# Designing a minibinder against a DUF3558 family protein

The target was a DUF3558 family protein from Rhodococcus corynebacterioides.

Target sequence: MAELWDPCSLPAEALEGVGVEPGVVDSTDEVLEPSARWRTCSFRGSNSVRWTIYSTDTSYADVRTSPSAREPRDTNIGDRDAVIYKGPADPVLAECFVALPTSTGAVELKIADTDGEADWLELCTRAESTARALLPYLPR

Starting binder sequence: MRYLEEAKEMLREGASSEELKEFLLEVYDEIGEVDFEEVEEVAKAMIYYYMGQGKKGEFVMFENLLELLRKRNQ

Backbone model:
């Protein structure tokens, strides 16, 4: 039995702090499968920008080295190690991920733009800023 | 749900992620205005299938596709 942190547990004040409308949680963020590998929650705060937060028992090292983690860049968010990377090469949406290690695996924040116009650098800057603002609420 | 059952059959038969993507878009074109709930269920079946296999690239792709279809359906 995996006891992964539930990303939908983020409190309203944390979401307000990063520009996401409080209480707007997509029903697809519920874990409908009894999978212990991933928990997700999606949030909507702007017209074209979507946020998804993931909790996984996949190790941070495996997340960093995944083929889907394009152009990874190691950094720090506060005192925590982190990696920032582009999503898969297929251009369904422009997106950027920030991943941090946890005691049970990793937590990730994805920002995506449904208009397809956002610059990768801009999305990654927003993802990094959001991760920094959410840091006190993320599992260790 | 007719399309959801077809999607489950495609998954059991080992359809590629590209075949599943094309099917989801076809389902949206056929019933999106009338029954978007079934479109969402079809997409979720694909997402959860790949989540269960730990195939992150695939389930993220289908999550993004669902979000795109949600925007188009507004």
């Amino acid at each position: 039995m995996a006891e992964l942190w539930d990303p939908c547990s983020l409190p309203a004040e944390a979401l307000e702090g990063v520009g996401v409308e409080p209480g707007v949680v997509d029903s697809t963020d519920e874990v409908l499968e009894p999978s212990a590998r991933w928990r997700t929650c999606s949030f909507r705060g702007s017209n074209s920008v979507r946020w998804t937060i993931y909790s996984t028992d996949t190790s941070y090292a495996d997340v960093r080295t995944s083929p889907s983690a394009r152009e990874p860049r190691d950094t720090n968010i506060g005192d925590r190690d982190a990696v920032i990377y582009k999503g898969p090469a297929d251009p369904v949406l422009a997106e950027c991920f920030v991943a941090l290690p946890t005691s049970t695996g990793a937590v990730e924040l994805k920002i995506a733009d449904t208009d397809g116009e956002a610059d990768w650098l801009e999305l990654c800057t927003r993802a990094e800023s959001t991760a920094r603002a959410l840091l006190p609420y993320l599992p260790r | 749900m007719r399309y959801l059952e077809e999607a489950k059959e495609m998954l059991r038969e080992g359809a590629s992620s590209e075949e599943l993507k094309e099917f989801l878009l076809e389902v949206y074109d056929e019933i999106g205005e009338v029954d978007f709930e079934e479109v969402e269920e079809v997409a979720k079946a694909m997402i959860y299938y790949y989540m269960g296999q730990g195939k992150k690239g695939e389930f993220v792709m289908f999550e993004n596709l669902l979000e795109l279809l949600r925007k188009r359906n507004q």

Every structure here was modeled, so each binding effect is a prediction rather than a measurement.

## Trial 1

For Leu11→Ile with Gly57→Lys, the predicted binding verdict was favorable. Binder position 11, in helix 1, made no lasting target contact with either side chain. In helix 4, Gly57 had only grazed target Ser68 and Pro88, whereas lysine rested against Pro88. That packing may have helped, though the edits were not separated and binder Tyr48 lost contact with target Leu32. This variant became the parent sequence.

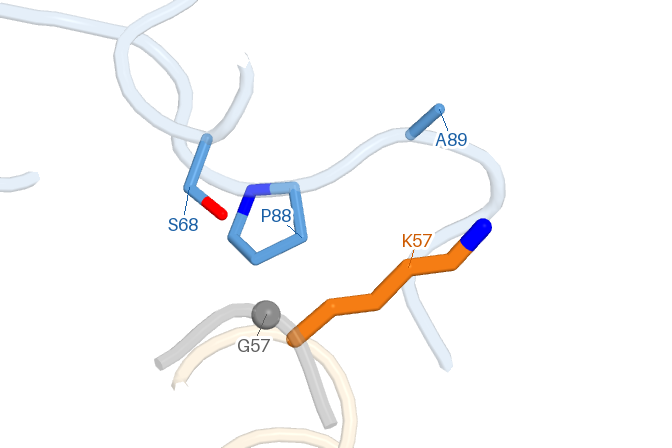
Gly57→Lys near target Ser68, Pro88 and Ala89, with the old side chain gray, the new one orange and target residues blue. Here and below, any dashes link polar atoms that lie close in one sampled model; only those that persist from model to model count as bonds in the text.

## Trial 2

With Val60→Ser and Glu67→Gln, the complex was predicted to be far less stable. In helix 4, Val60 had sat against target Pro88 and Phe97; serine instead hydrogen-bonded to target Lys110. Gln67 still touched target Arg50 but lost the salt bridge. Polar bonds may have been poor compensation for hydrophobic packing. Neither edit was kept.

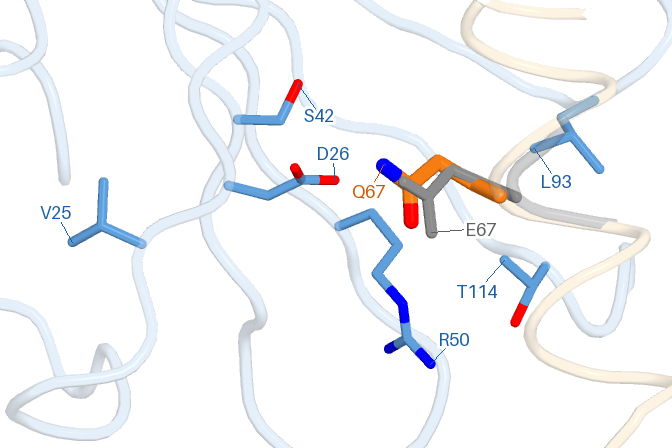
Glu67→Gln near target Asp26, Ser42 and Arg50.

## Trial 3

After Leu66→Ala and Leu68→Glu, predicted affinity was much lower, and no reliable binding mode emerged. In helix 4, Leu66 had scarcely reached target Asp26, while Leu68 had lain against target Leu93. A charge beside that hydrophobic residue was plausibly costly, though losing either leucine could also have weakened the binder's fold. The parent sequence stayed.

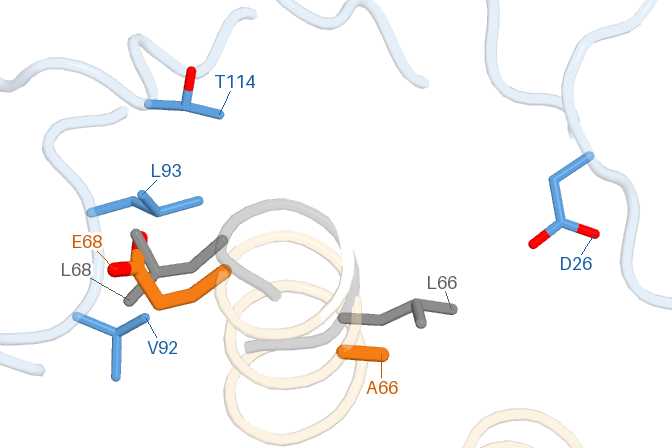
Leu68→Glu and Leu66→Ala near target Asp26, Val92 and Leu93.

## Trial 4

The Leu65→Phe, Lys71→Asn variant was judged far worse than the parent sequence in predicted binding, and its placement was uncertain. Leu65 had touched target Val92. Lys71, near the end of helix 4, had contacted target Thr114 and formed a salt bridge with Asp115. Asparagine lacked that reach and charge, and phenylalanine may have been too bulky. Both edits were dropped.

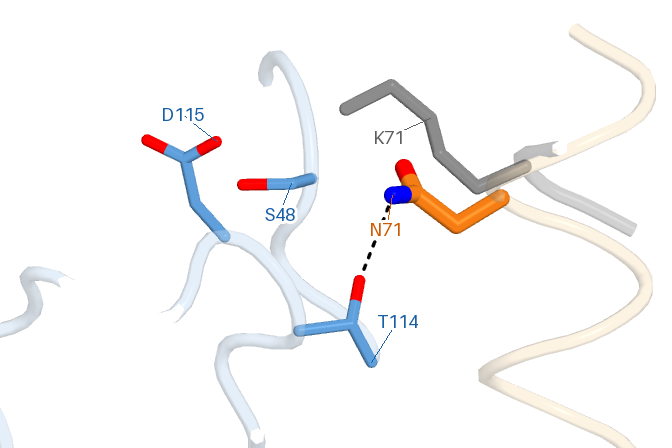
Lys71→Asn near target Ser48, Thr114 and Asp115.

## Trial 5

The Gly52→Met, Val60→Trp form was predicted to grip the target far less tightly, with no dependable docking position. Gly52, in helix 3, had skimmed target Ser35 and Ala36, while Val60 had fitted against target Pro88 and Phe97. Both edits added considerable bulk, so crowding was a reasonable inference. Neither was retained.

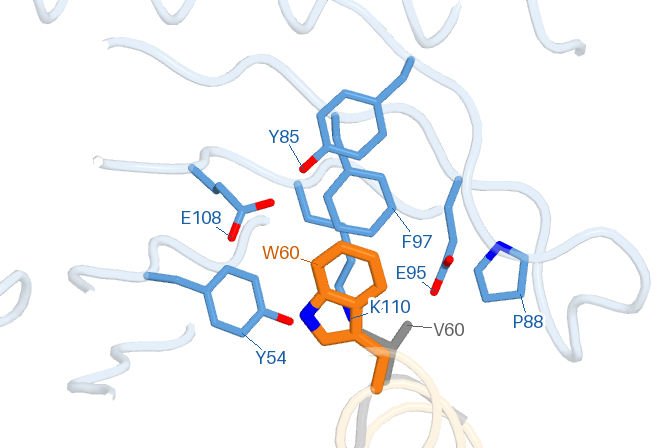
Val60→Trp near target Pro88, Phe97 and Lys110.

## Trial 6

Lys44→Asn with Lys56→Val hurt predicted binding badly and left the binder's position unresolved. Lys44, in helix 3, had formed a salt bridge with target Asp26. Lys56, in helix 4, had lain along target Trp38, hydrogen-bonded to Tyr85 and paired with Glu108. Short, neutral replacements presumably could not supply this combination of reach and charge. The parent sequence stood.

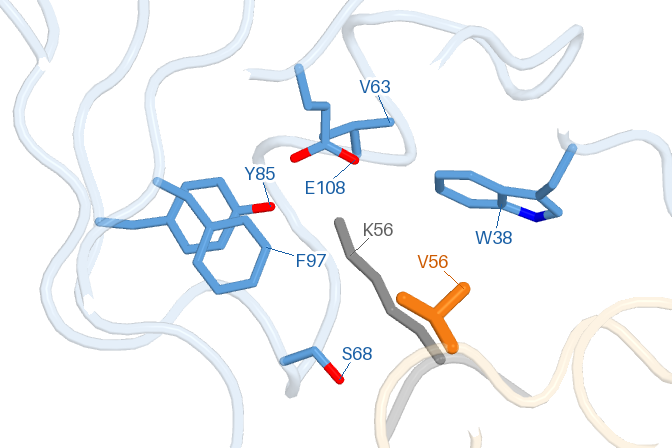
Lys56→Val near target Trp38, Tyr85 and Glu108, with the variant laid onto the earlier design's pose.

## Trial 7

For Glu67→Gln with Arg70→Gln, the predicted verdict was roughly neutral. Gln67 stayed against target Arg50, gave up the salt bridge and hydrogen-bonded to Thr52. It also removed a negative charge near target Asp26. Farther along helix 4, Gln70 lost arginine's salt bridge to Asp26, so gains and losses may have balanced. The tolerance of Gln67 here pointed to Val60→Ser as the likelier problem in trial 2. The parent sequence was unchanged.

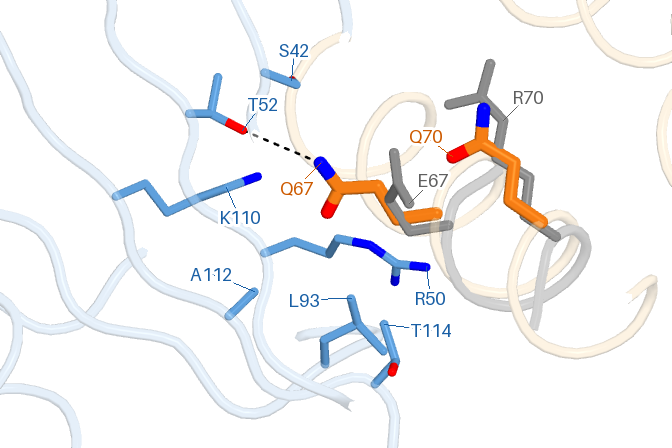
Glu67→Gln and Arg70→Gln near target Arg50, Thr52 and Thr114.

## Trial 8

With Tyr48→His and Leu65→Asp, the modeled complex was less stable. In helix 3, Tyr48 had hydrogen-bonded to the backbone of target Ser27 and leaned on Thr28 and Val31. The shorter histidine touched Thr28 and Leu32 but lost that bond. Asp65 lost leucine's contact with target Val92, a hydrophobic partner poorly suited to a carboxylate. Either loss could have mattered, and both edits were discarded.

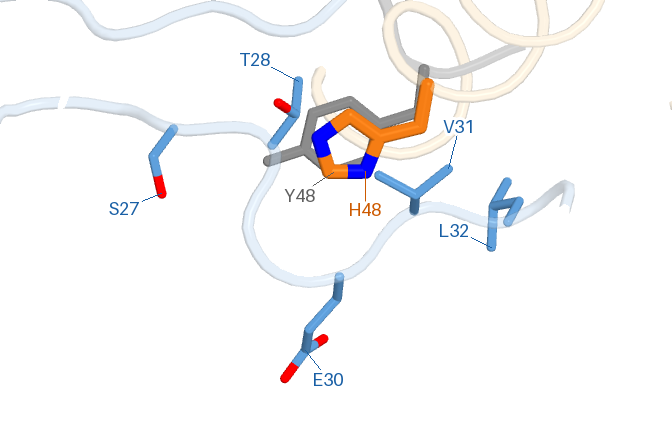
Tyr48→His near target Ser27, Thr28, Val31 and Leu32.

## Trial 9

After Met51→Leu and Glu63→Tyr, predicted affinity was far lower, and the binder could not be placed with confidence. Met51, in helix 3, had nestled against target Thr28 and Thr40. Glu63, in helix 4, had contacted and hydrogen-bonded to target Tyr54 while forming a salt bridge with Lys110. A large, neutral ring probably disrupted that network, although branched leucine may also have fitted poorly. Neither edit was kept.

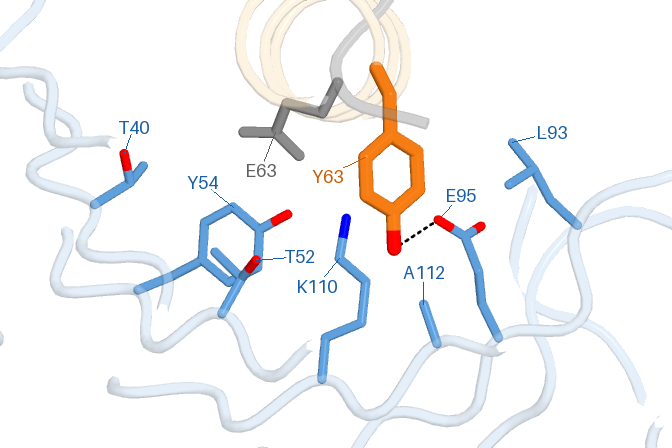
Glu63→Tyr near target Tyr54, Glu95 and Lys110.

## Trial 10

The Met51→Ala, Leu65→Ile variant was judged worse than the parent sequence in predicted binding. Ala51 no longer reached target Thr28 and Thr40 and only brushed Arg37 and Trp38. Ile65 preserved the contact with target Val92, making the loss of methionine's long, flexible side chain the likelier cause. The parent sequence remained.

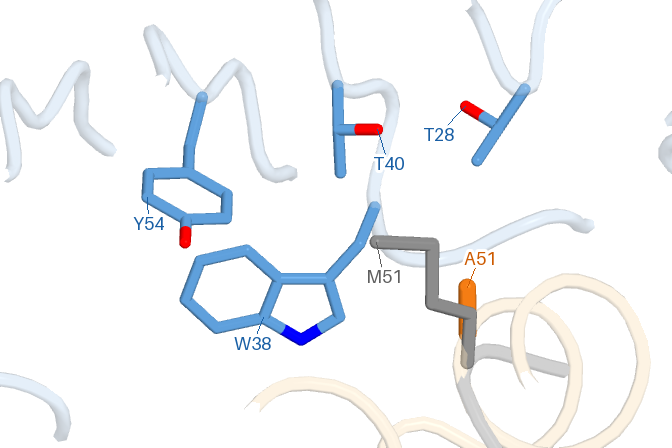
Met51→Ala near target Thr28, Trp38 and Thr40.

## Trial 11

The Lys56→Ala, Glu63→Met form was predicted to hold the target much less tightly. The binder adopted a different pose, in which neither new residue made a persistent target contact. The salt bridges to target Glu108 and Lys110 disappeared, along with the hydrogen bonds to Tyr85 and Tyr54. These interactions had probably helped orient helix 4. Both edits were set aside.

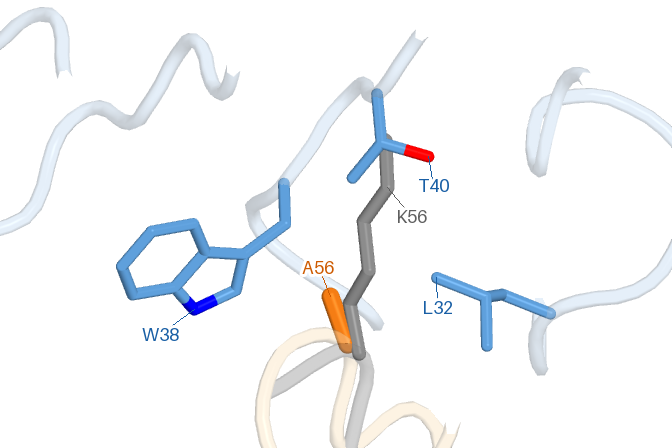
Lys56→Ala near target Leu32, Trp38 and Thr40, with the old binder laid onto the new pose.

## Trial 12

Asn64→Asp with Glu67→Asp, both in helix 4, helped predicted binding. Asp64 remained against target Val92 and Leu93 and exchanged asparagine's hydrogen bonds to Glu95 and Lys110 for a salt bridge with Lys110, at the price of a like charge near Glu95. The shorter Asp67 still touched target Arg50, losing both that salt bridge and glutamate's unfavorable closeness to Asp26. The charges may have been better placed overall, but neither edit could be credited alone. This variant became the parent sequence.

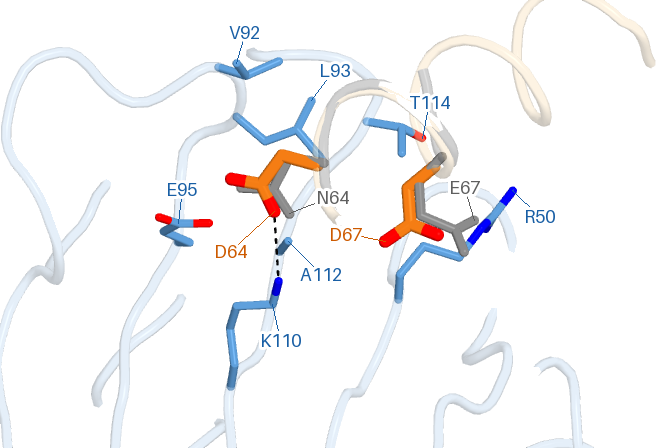
Asn64→Asp and Glu67→Asp near target Arg50, Leu93, Glu95 and Lys110.

## Trial 13

For Lys56→Ala with Arg70→Gln, the predicted verdict was strongly unfavorable. The binder changed pose. Ala56 touched target Trp38 and Tyr54 but could not replace lysine's bonds to Tyr85 and Glu108, and Gln70 lost the salt bridge to target Asp26. Since Gln70 had been tolerated in trial 7, albeit in a different background, losing Lys56 was the likelier cause. Neither edit was carried forward.

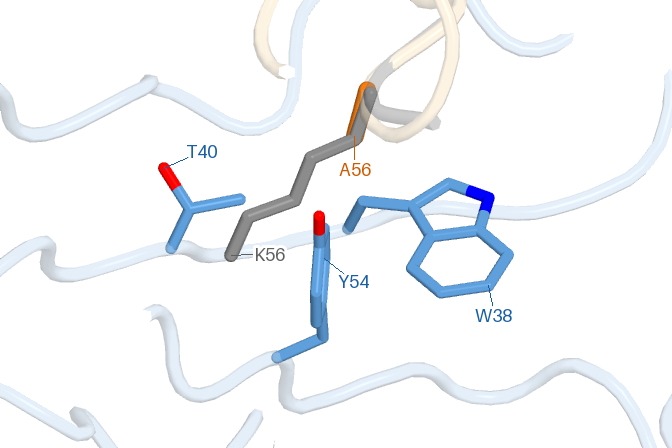
Lys56→Ala near target Trp38, Thr40 and Tyr54, with the old binder laid onto the new pose.

## Trial 14

With Tyr48→Arg and Phe59→Leu, the complex was expected to be less stable. Arg48 found no consistent partner, giving up tyrosine's contacts with target Ser27, Thr28 and Val31. In helix 4, Phe59 had touched both target Trp38 and Tyr54, whereas leucine reached only Trp38. Broad aromatic rings seemed to suit both sites, though their contributions were not separated. The parent sequence stayed.

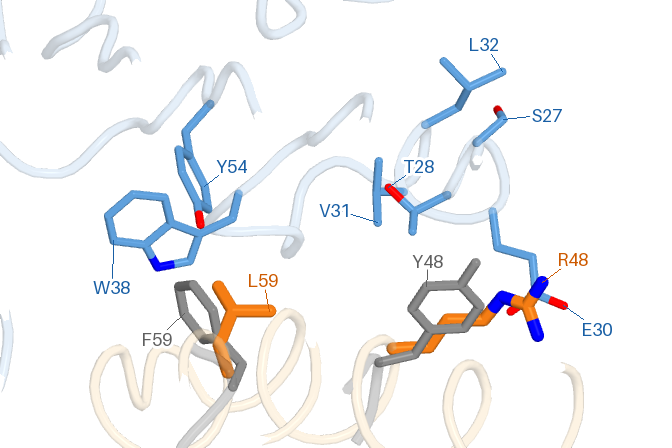
Tyr48→Arg and Phe59→Leu near target Ser27, Thr28, Val31, Trp38 and Tyr54.

## Trial 15

After Lys57→Gly and Val60→Ile, predicted affinity was about the same. Gly57 gave up the contact with target Pro88 but formed a backbone hydrogen bond to Ser68. Ile60, branched and hydrophobic like valine, kept the packing against target Pro88 and Phe97. Lys57 therefore appeared dispensable in this combination, leaving the source of the gain in trial 1 uncertain. The parent sequence kept Lys57 and Val60.

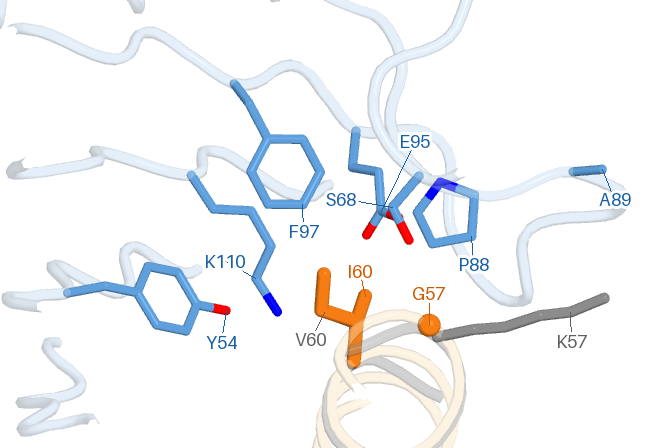
Val60→Ile and Lys57→Gly near target Ser68, Pro88 and Phe97.

## Trial 16

The Ala45→Phe, Val60→Pro variant was judged far worse than the parent sequence in predicted binding, and no convincing complex emerged. Ala45, in helix 3, had just grazed target Leu32, and phenylalanine may have crowded that spot. Proline, unable to donate a backbone hydrogen bond, may have distorted helix 4 where Val60 had met target Pro88 and Phe97. Both edits were dropped.

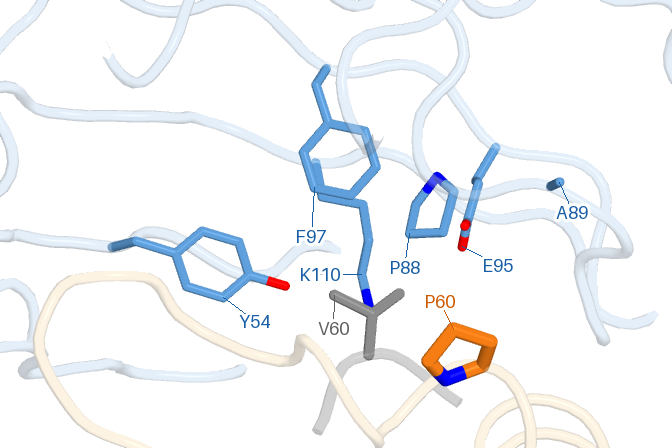
Val60→Pro near target Pro88 and Phe97, with the variant laid onto the earlier design's pose.

## Trial 17

The Asp67→Tyr, Arg70→Phe form was predicted to grip the target less tightly. Tyr67 lay against target Ser42 and Arg50 and hydrogen-bonded to Ser42. Phe70 lost the salt bridge to target Asp26 and hardly reached Arg44, while binder Tyr48 lost contact with target Val31. This charged patch may have suited aromatic rings poorly, though the contacts did not fully explain the decline. Neither edit was kept.

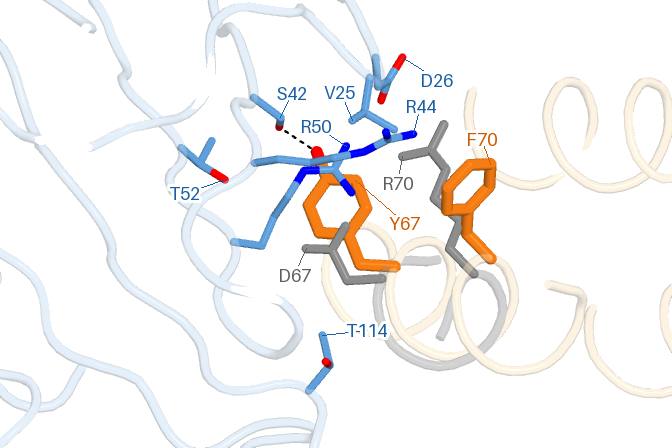
Asp67→Tyr and Arg70→Phe near target Asp26, Ser42, Arg44 and Arg50.

## What this target wants from a binder

The best design came from trial 12 and carried Leu11→Ile, Gly57→Lys, Asn64→Asp and Glu67→Asp. It was predicted to bind far better than the starting binder, with a confidently modeled interface.

Final binder sequence: MRYLEEAKEMIREGASSEELKEFLLEVYDEIGEVDFEEVEEVAKAMIYYYMGQGKKKEFVMFEDLLDLLRKRNQ

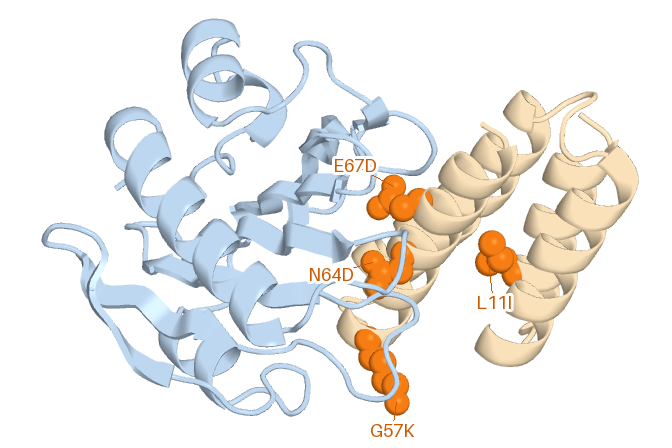
The final complex, with the target pale blue, the binder pale orange and side chains differing from the start as orange spheres.

Because edits came in pairs, individual preferences were inferred. The predictions favored an interface centered on binder helix 4. Lys56 supplied a long, positive side chain for target Trp38, Tyr85 and Glu108. Acidic residues at binder positions 63 and 64 paired with target Lys110, with Glu63 also bonding to Tyr54. Between these charges, the predictions favored aromatic Phe59 against target Trp38 and Tyr54, and valine or isoleucine at binder position 60 against Pro88 and Phe97.

Farther along, hydrophobic binder Leu65 and Leu68 covered target Val92 and Leu93, and binder Lys71 met Asp115. A modest polar residue suited binder position 67, where no salt bridge to target Arg50 was required. On helix 3, the predictions favored Tyr48 and Met51 around target Thr28, with binder Lys44 joining Arg70 of helix 4 at target Asp26.

The predictions argued against removing the charges at binder positions 56 and 63, placing serine, tryptophan or proline at 60, and putting acids at 65 or 68. They also disfavored variants that gave up Tyr48, Met51 or Phe59, or added bulk at 45 or 52.